Target, nucleoid-associated protein CFH43_00168 from Pseudomonadota (residues unprefixed): MKNMASMMKQAQQMQKNMQNLQAELEKHEITGSAAGNSVEVTMTCKHKITGLKIDASVVDADDIETLEDLITVAFNDAADKVETYVNTEVNKVTGGMNIPGLG

Starting antibody Fv (heavy chain H:, light chain L:, each numbered sequentially): VH: EVQLLESGGGLVQPGGSLRLSCAASGFIIRFGSTTWVRQAPGKGLEWVSSISGTRGSTYYADSVKGRFTISRDNSKNTLYLQMNSLRAEDTAVYYCAKEDDRYPLIPGLALWGRGTLVTVSS VL: DIQMTQSPSSLSASVGDRVTITCRASQSVLFFLNWYQQKPGKAPKLLIYAANKLQSGVPSRFSGSGSGTDFTLTISSLQPEDFATYYCQQVLQWPVTFGQGTKLEIK

Predicted complex (target, then binder):
């Protein structure tokens, strides 16, 4: 069984790795989409939107509700992918521990 | 500016129910986890319940399991605590709180509401 | 469950004093330990996260140390506005638990 000095060093390494991951996530971008690639939303893993692309073929001045729905779908797709990516990367740093507030 | 604002507290008889609300402004409540913490008069802080991230996994203190339900309405940017079968020991100020440092954070409740008082008395 | 025990339960000190408050966990919480300050009638305020990291906007006279089971909050030179109750909190595992609090009073 590991002694206390070894446990403290492992905790310090995890803390450093978490700080490094946080900085990486501020820059890492993920793109979600709707209607194929007709609407794409790009965001950082800190949920800052950095891009929105809309194909002109889905824009109809007489039906804005469909466009709003497609943007919502693309946003939610990006957010879901971010969540999956962040959970995967956090699990690597924590060794799979279920830590409160990391989610 | 970021803010959490609790409401829905009041006086209720034992066995009764209340629903607390926590309105979030200046950020999207869907992202990250949100927590209820209570404090009985003259006592310390007690964690009550949390709802995590986008998946919405829920966690409860043993003292409230089966009686309280945490939920959130992302379209209203609001967190809820449904409290049923209330007991005198549930009397407390209830705080809504949230972590401000995001992924991959070292957990800490950086943002707190002002609290809402729940009194359970005959 | 992980129990968090604070010492002392209360203390009196003078402005300018160095103040030390301790928190002991019933089992290792690594560095997943937070400190909060609460003034009467107000919500708690996060001071220290990850055992020793200072939250934004918190004066540098506050510091945290320790890991594993034994943690310390230090106020290097007590100010009148530091008159409050202090709580530690472990966040390594569910259920999340707070210490019982340490009330700091001015002499």

All structures and outcomes here were computed, so the verdicts reflect predicted interfaces and not measured affinities.

## Round 1: L:F31 and L:A50

L:F31E with L:A50L rendered the binder less potent in the prediction. In CDR-L1, L:F31 had lain against the target's helical A11, M14, Q15 and M18, a largely nonpolar patch that probably suited glutamate poorly. The glutamate only grazed that helix, L:L50 traded a backbone hydrogen bond to Q15 for packing, and the pose shifted. The starting sequence remained the working design.

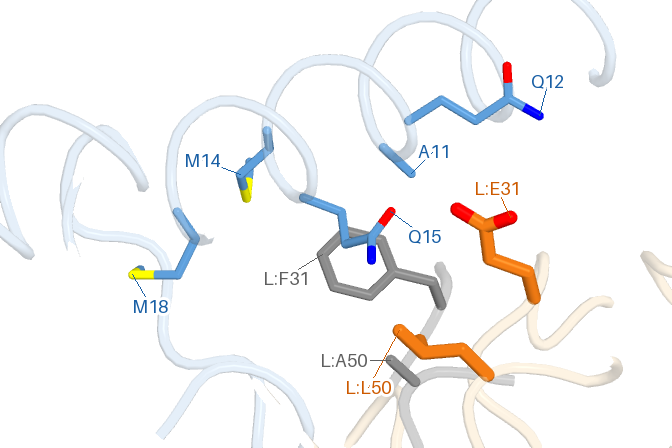
L:F31E and L:A50L near A11, Q12, M14, Q15 and M18, with old side chains gray, new ones orange and target residues blue. These views use one predicted model apiece and draw its polar contacts as dashes; the discussion ignores those that don't recur across predictions.

## Round 2: H:R30 and H:R55

The computed verdict on H:R30M with H:R55G was essentially unchanged binding. In CDR-H1, methionine gave up a hydrogen bond to N76 and a salt bridge to D80. In CDR-H2, glycine lost the salt bridge to E83 but kept the backbone hydrogen bond. The charge pairs seemed dispensable, perhaps because water competes for exposed charges. Neither mutation was kept.

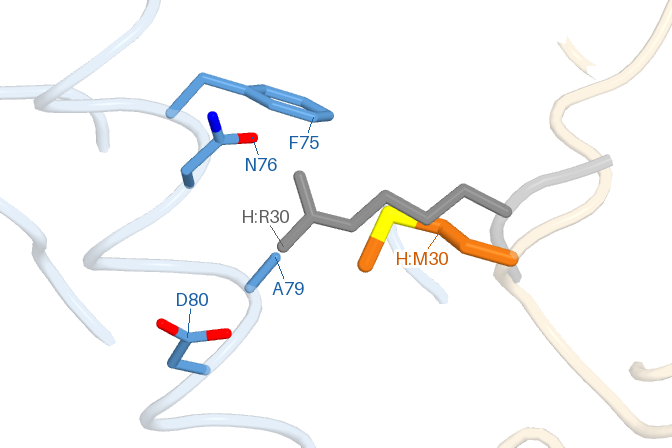
H:R30M near F75, N76, A79 and D80.

## Round 3: H:R30 and H:S33

With H:R30S and H:S33D, modelled binding dropped sharply, and the pair was discarded. No reliable pose emerged, so the contacts could not explain the result. H:S33 had sat at the edge of G101, in the target's largely nonpolar terminal loop, where a carboxylate may have been costly to bury.

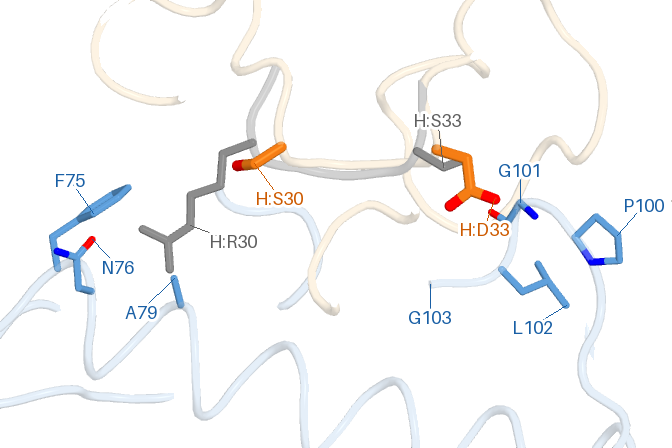
H:R30S and H:S33D overlaid on the earlier pose, near F75, N76, A79 and P100 to G103.

## Round 4: H:R30 and H:Y103

H:R30N with H:Y103S was predicted to be unfavorable for binding and was dropped. Asparagine made no lasting contact in place of the arginine's bonds to N76 and D80. In CDR-H3, serine skirted Q22 and K46 much as tyrosine had. Since round 2 had tolerated losing the arginine's bonds, that loss was an incomplete explanation.

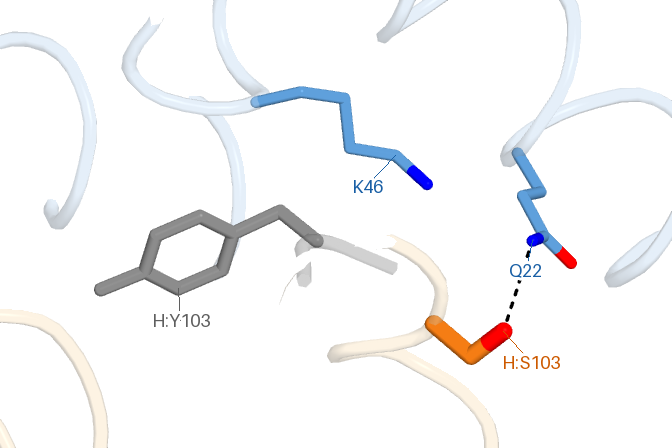
H:Y103S near Q22 and K46, with the old binder overlaid on the new pose.

## Round 5: H:E99 and H:R102

H:E99A with H:R102G left the binder neither more nor less potent in the model. These CDR-H3 mutations removed packing against G101 and a backbone hydrogen bond to Q22. L:F31 also slipped off M14 and M18, but L:F32 reached L102 and L:V91 formed a main-chain hydrogen bond with G101, plausibly balancing the losses. The working design stayed as it was.

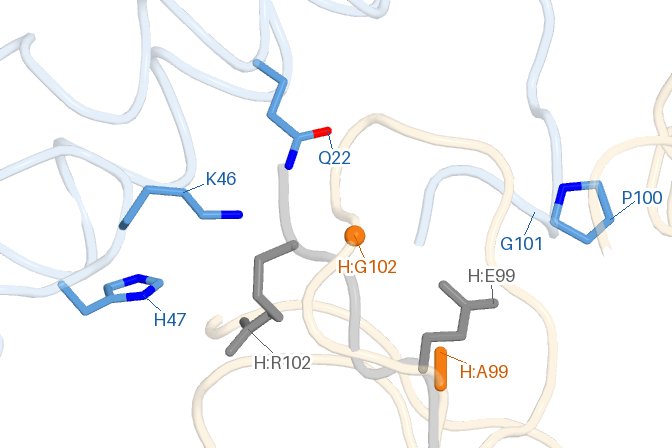
H:R102G and H:E99A near Q22, K46, H47, P100 and G101.

## Round 6: H:Y59 and H:P107

The predicted verdict on H:Y59Q with H:P107Y was greatly reduced binding, and both were set aside. H:Y59 had brushed N98, while H:P107 had rested against L102. Tyrosine may have been too bulky to replace proline beside the target's loop, but the variant could not be placed with confidence, leaving the cause open.

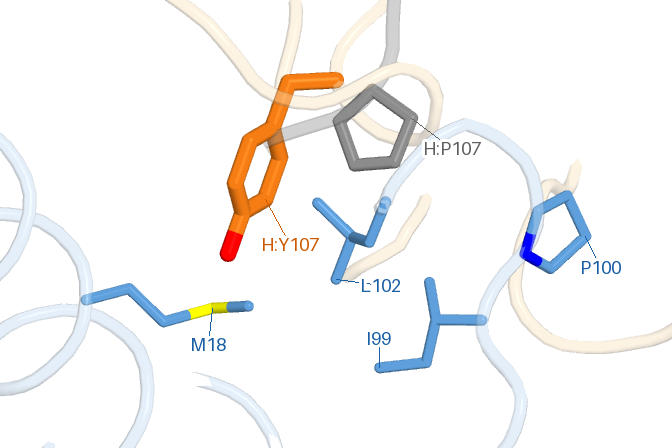
H:P107Y overlaid on the earlier pose, near M18, I99, P100 and L102.

## Round 7: H:R30 and H:R102

With H:R30M and H:R102G, binding rose in the model, and this variant became the working design. Methionine lay lightly along F75, N76 and A79, and glycine stayed loosely near Q22 and K46. Both arginines' polar bonds disappeared, while H:T54 gained a hydrogen bond to D80, the former partner of H:R30. Shedding the long charged side chains may have let the loops settle. Each mutation had earlier appeared in a neutral pair, so neither could be credited alone.

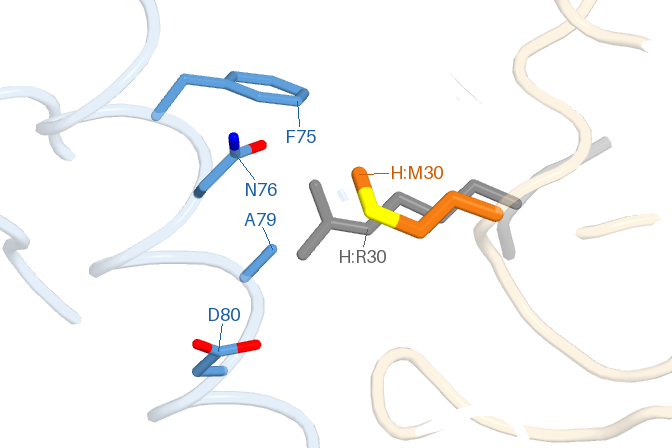
H:R30M beside F75, N76, A79 and D80.

## Round 8: H:S33 and H:P107

H:S33I with H:P107I was computed to be unfavorable for binding and was not retained. H:I33 pressed against G101, but H:I107 lost the proline's hold on G101 and L102. H:L105 also left L21 and L25, and the H:R55 salt bridge to E83 broke. Isoleucine, branched close to the backbone, may have fitted this part of CDR-H3 poorly.

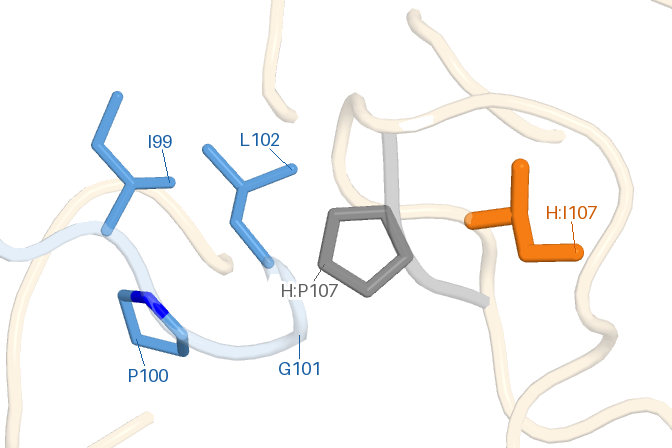
H:P107I near I99, P100, G101 and L102.

## Round 9: H:F31 and H:Y103

H:F31M with H:Y103H rendered the binder far less potent in the prediction, and the pair was rejected. H:F31 had nestled among H47, F75 and A79, whereas H:Y103 had been peripheral. Flexible methionine may have been a poor substitute for a flat ring among aromatic neighbours, although no dependable pose was available to support this.

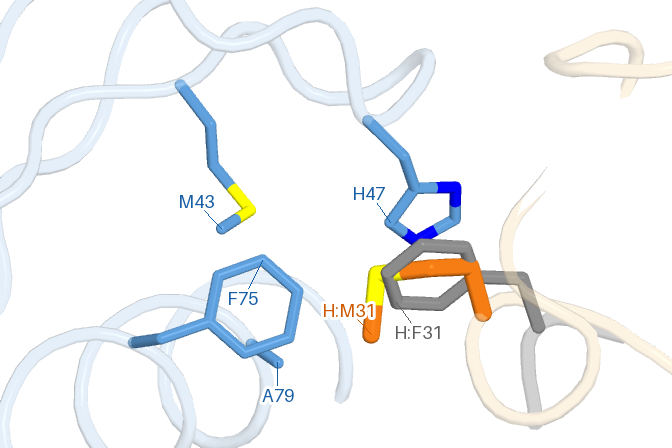
H:F31M near M43, H47, F75 and A79.

## Round 10: H:Y103 and L:F31

The modelled verdict on H:Y103W with L:F31L was much weaker binding, so neither was kept. Tryptophan reached L25, but H:L105 lost L21 and L25, and H:R55 lost its salt bridge. L:L31 met M8 and Q12 instead of A11, M14, Q15 and M18. Together with round 1, this suggested that the patch favored an aromatic ring over a merely hydrophobic side chain, though neither round isolated the position.

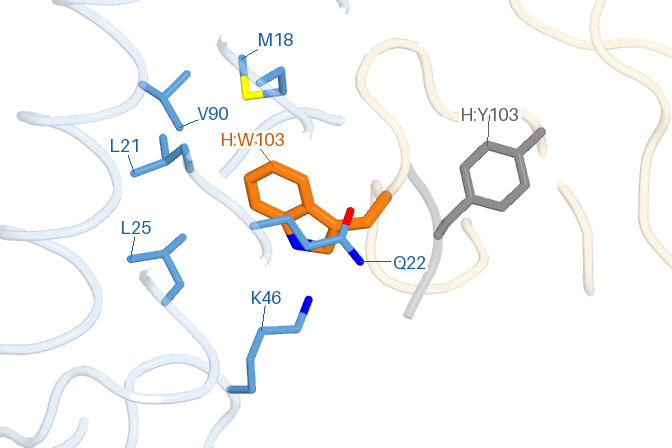
H:Y103W near M18, L21, Q22, L25, K46 and V90, with the old binder overlaid on the new pose.

## Round 11: H:G32 and H:R55

With H:G32F and H:R55Y, predicted binding fell, and the working design stood. H:F32, like the glycine, found no stable partner. H:Y55 replaced bonds to E83 and T84 with packing against E83 and N87 and a hydrogen bond to N87. Meanwhile H:F31 lost A79, and H:T54 lost its bond to D80 and its backbone bond to E83, suggesting that the added bulk unseated these neighbours.

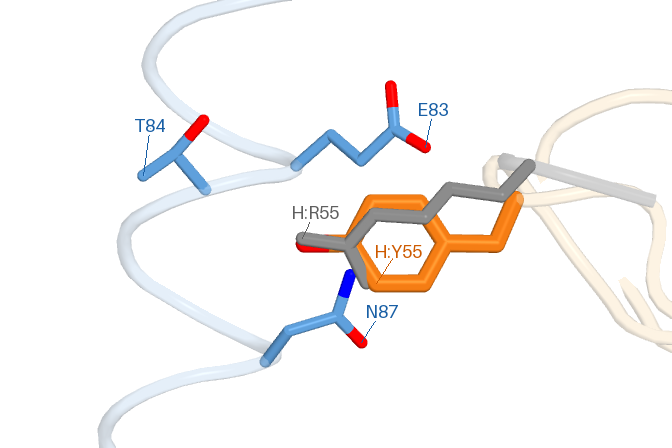
H:R55Y near E83, T84 and N87, with the old binder overlaid on the new pose.

## Round 12: H:M30 and H:G53

H:M30I with H:G53N was unfavorable for binding in the model and was abandoned. Isoleucine lost the methionine's light contact with F75, N76 and A79, while asparagine, like glycine, only skimmed E83. The same H:T54 hydrogen bonds vanished as in round 11, hinting that they depended on the shape of the surrounding loops.

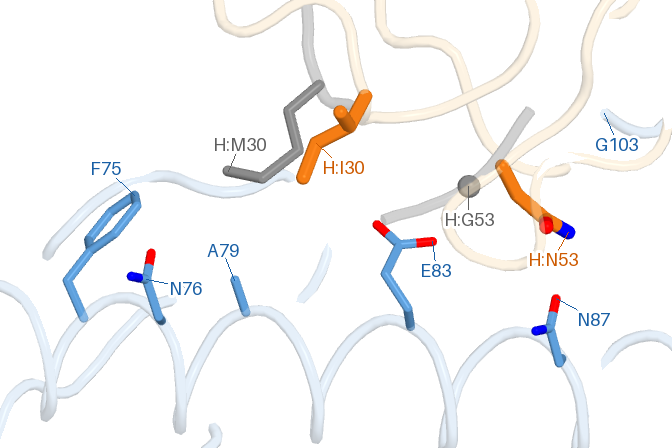
H:M30I and H:G53N near F75, N76, A79, E83, N87 and G103.

## Round 13: H:T54 and H:Y103

H:T54R with H:Y103F lowered the binder's predicted potency, and neither was carried forward. Arginine turned the threonine's side-chain hydrogen bonds to D80 and E83 into salt bridges, while H:F103 remained marginal beside Q22 and K46. The contacts did not explain the decline, but they showed that matching charges need not improve a design.

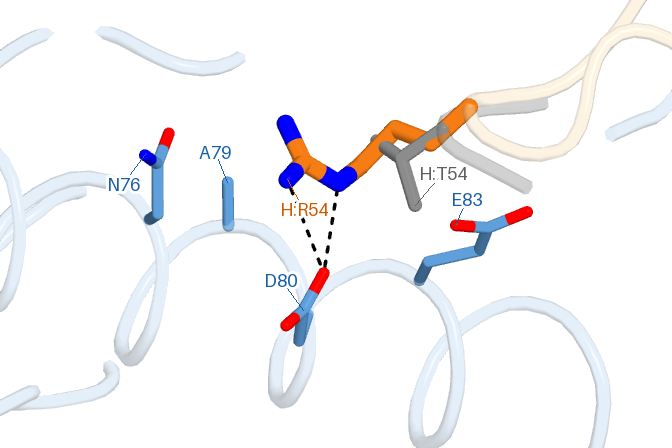
H:T54R near N76, A79, D80 and E83.

## Round 14: H:Y103 and H:P104

The computed verdict on H:Y103N with H:P104I was improved binding, and both entered the working design. Proline had scarcely reached Q22, whereas isoleucine packed against L21, Q22 and V90 and made a backbone hydrogen bond to Q22. H:N103 stayed peripheral, and H:L105 moved from L21 and L25 to Q19. Better nonpolar packing probably outweighed the loss of the H:R55 salt bridge, although the asparagine's share was unknown.

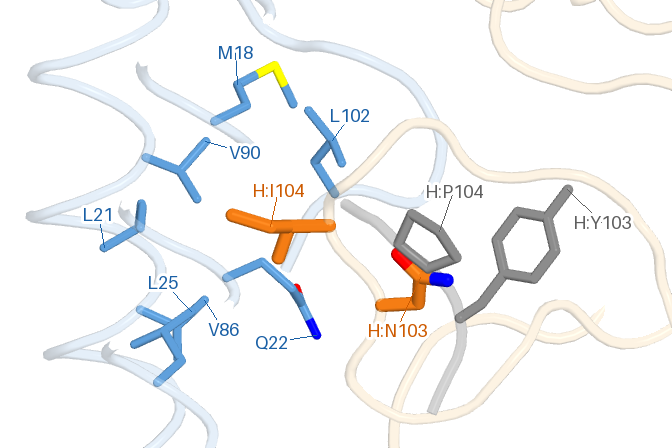
H:P104I and H:Y103N near M18, L21, Q22, L25, V86, V90 and L102, with the old binder overlaid on the new pose.

## Round 15: H:P107 and L:L92

With H:P107L and L:L92G, modelled binding rose, and both were adopted. H:P107 by now only grazed the target's loop, but leucine settled against G101 and L102, perhaps because it branches farther from the backbone than the isoleucine of round 8. In CDR-L3, glycine removed a side chain that had made only glancing contacts, possibly freeing room for L:L30, which reached M97. H:I104 exchanged V90 for L102, and H:N103 closed in on Q22.

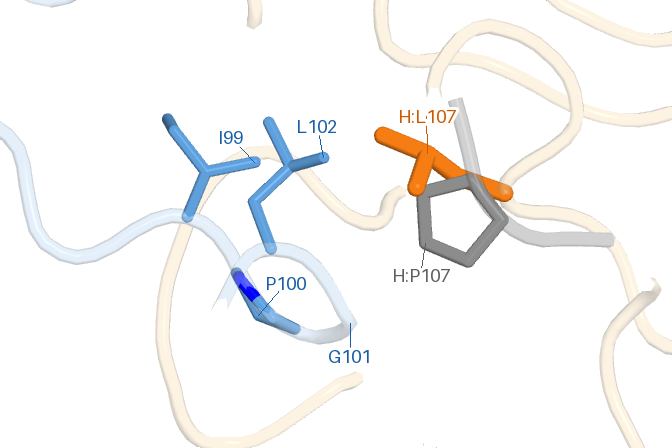
H:P107L near I99, P100, G101 and L102.

## Round 16: H:S33 and L:K53

H:S33T with L:K53S was predicted to be neutral for binding and was not taken up. Threonine brushed G101, which serine had not consistently reached. In CDR-L2, serine kept the lysine's faint contact with Q15 but not with Q19. Gains elsewhere, including a backbone hydrogen bond from L:A50 to Q15, made no clear difference.

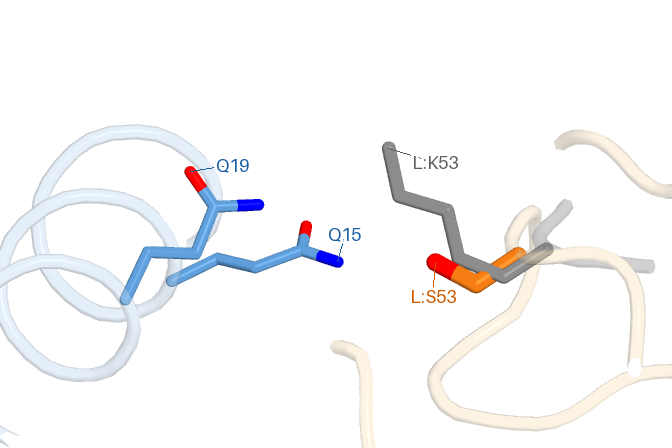
L:K53S near Q15 and Q19.

## What the predictions favored

The best design came from round 15 and carried H:R30M, H:R102G, H:Y103N, H:P104I, H:P107L and L:L92G. Its interface was confidently modelled, and its predicted binding was far better than at the start.

Final design: VH: EVQLLESGGGLVQPGGSLRLSCAASGFIIMFGSTTWVRQAPGKGLEWVSSISGTRGSTYYADSVKGRFTISRDNSKNTLYLQMNSLRAEDTAVYYCAKEDDGNILILGLALWGRGTLVTVSS VL: DIQMTQSPSSLSASVGDRVTITCRASQSVLFFLNWYQQKPGKAPKLLIYAANKLQSGVPSRFSGSGSGTDFTLTISSLQPEDFATYYCQQVGQWPVTFGQGTKLEIK

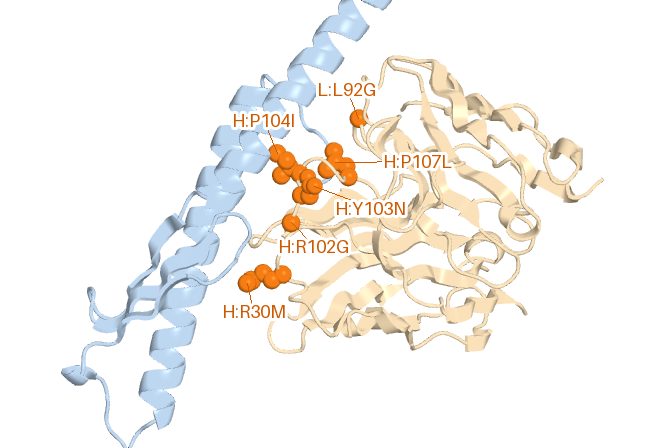
The final complex, with the target pale blue, the binder pale orange and side chains that differ from the start as orange spheres.

The predictions favored broad nonpolar coverage. Aromatic L:F31 and L:F32 covered the helix around M14 and M18, while aromatic H:F31 sat among H47, F75 and A79. Aliphatic H:I104 and H:L105 lined the stretch from M18 to L25, with backbone hydrogen bonds from H:G102 and H:I104 to Q22. The terminal loop took hydrophobic partners: L:L30 at M97, L:W94 and L:V96 at P100, and H:L107 at G101 and L102. At acidic D80 and E83, small, polar H:T54 was favored, beside a salt bridge from H:R55 that was present in the final design but appeared dispensable.

Because mutations came in pairs, the cautions remained inferences. The predictions argued against replacing H:F31 or L:F31, adding bulk at H:G32 or H:G53, placing aspartate at H:S33, putting tyrosine or isoleucine at H:107, and introducing arginine at H:T54 simply to match the target's charge.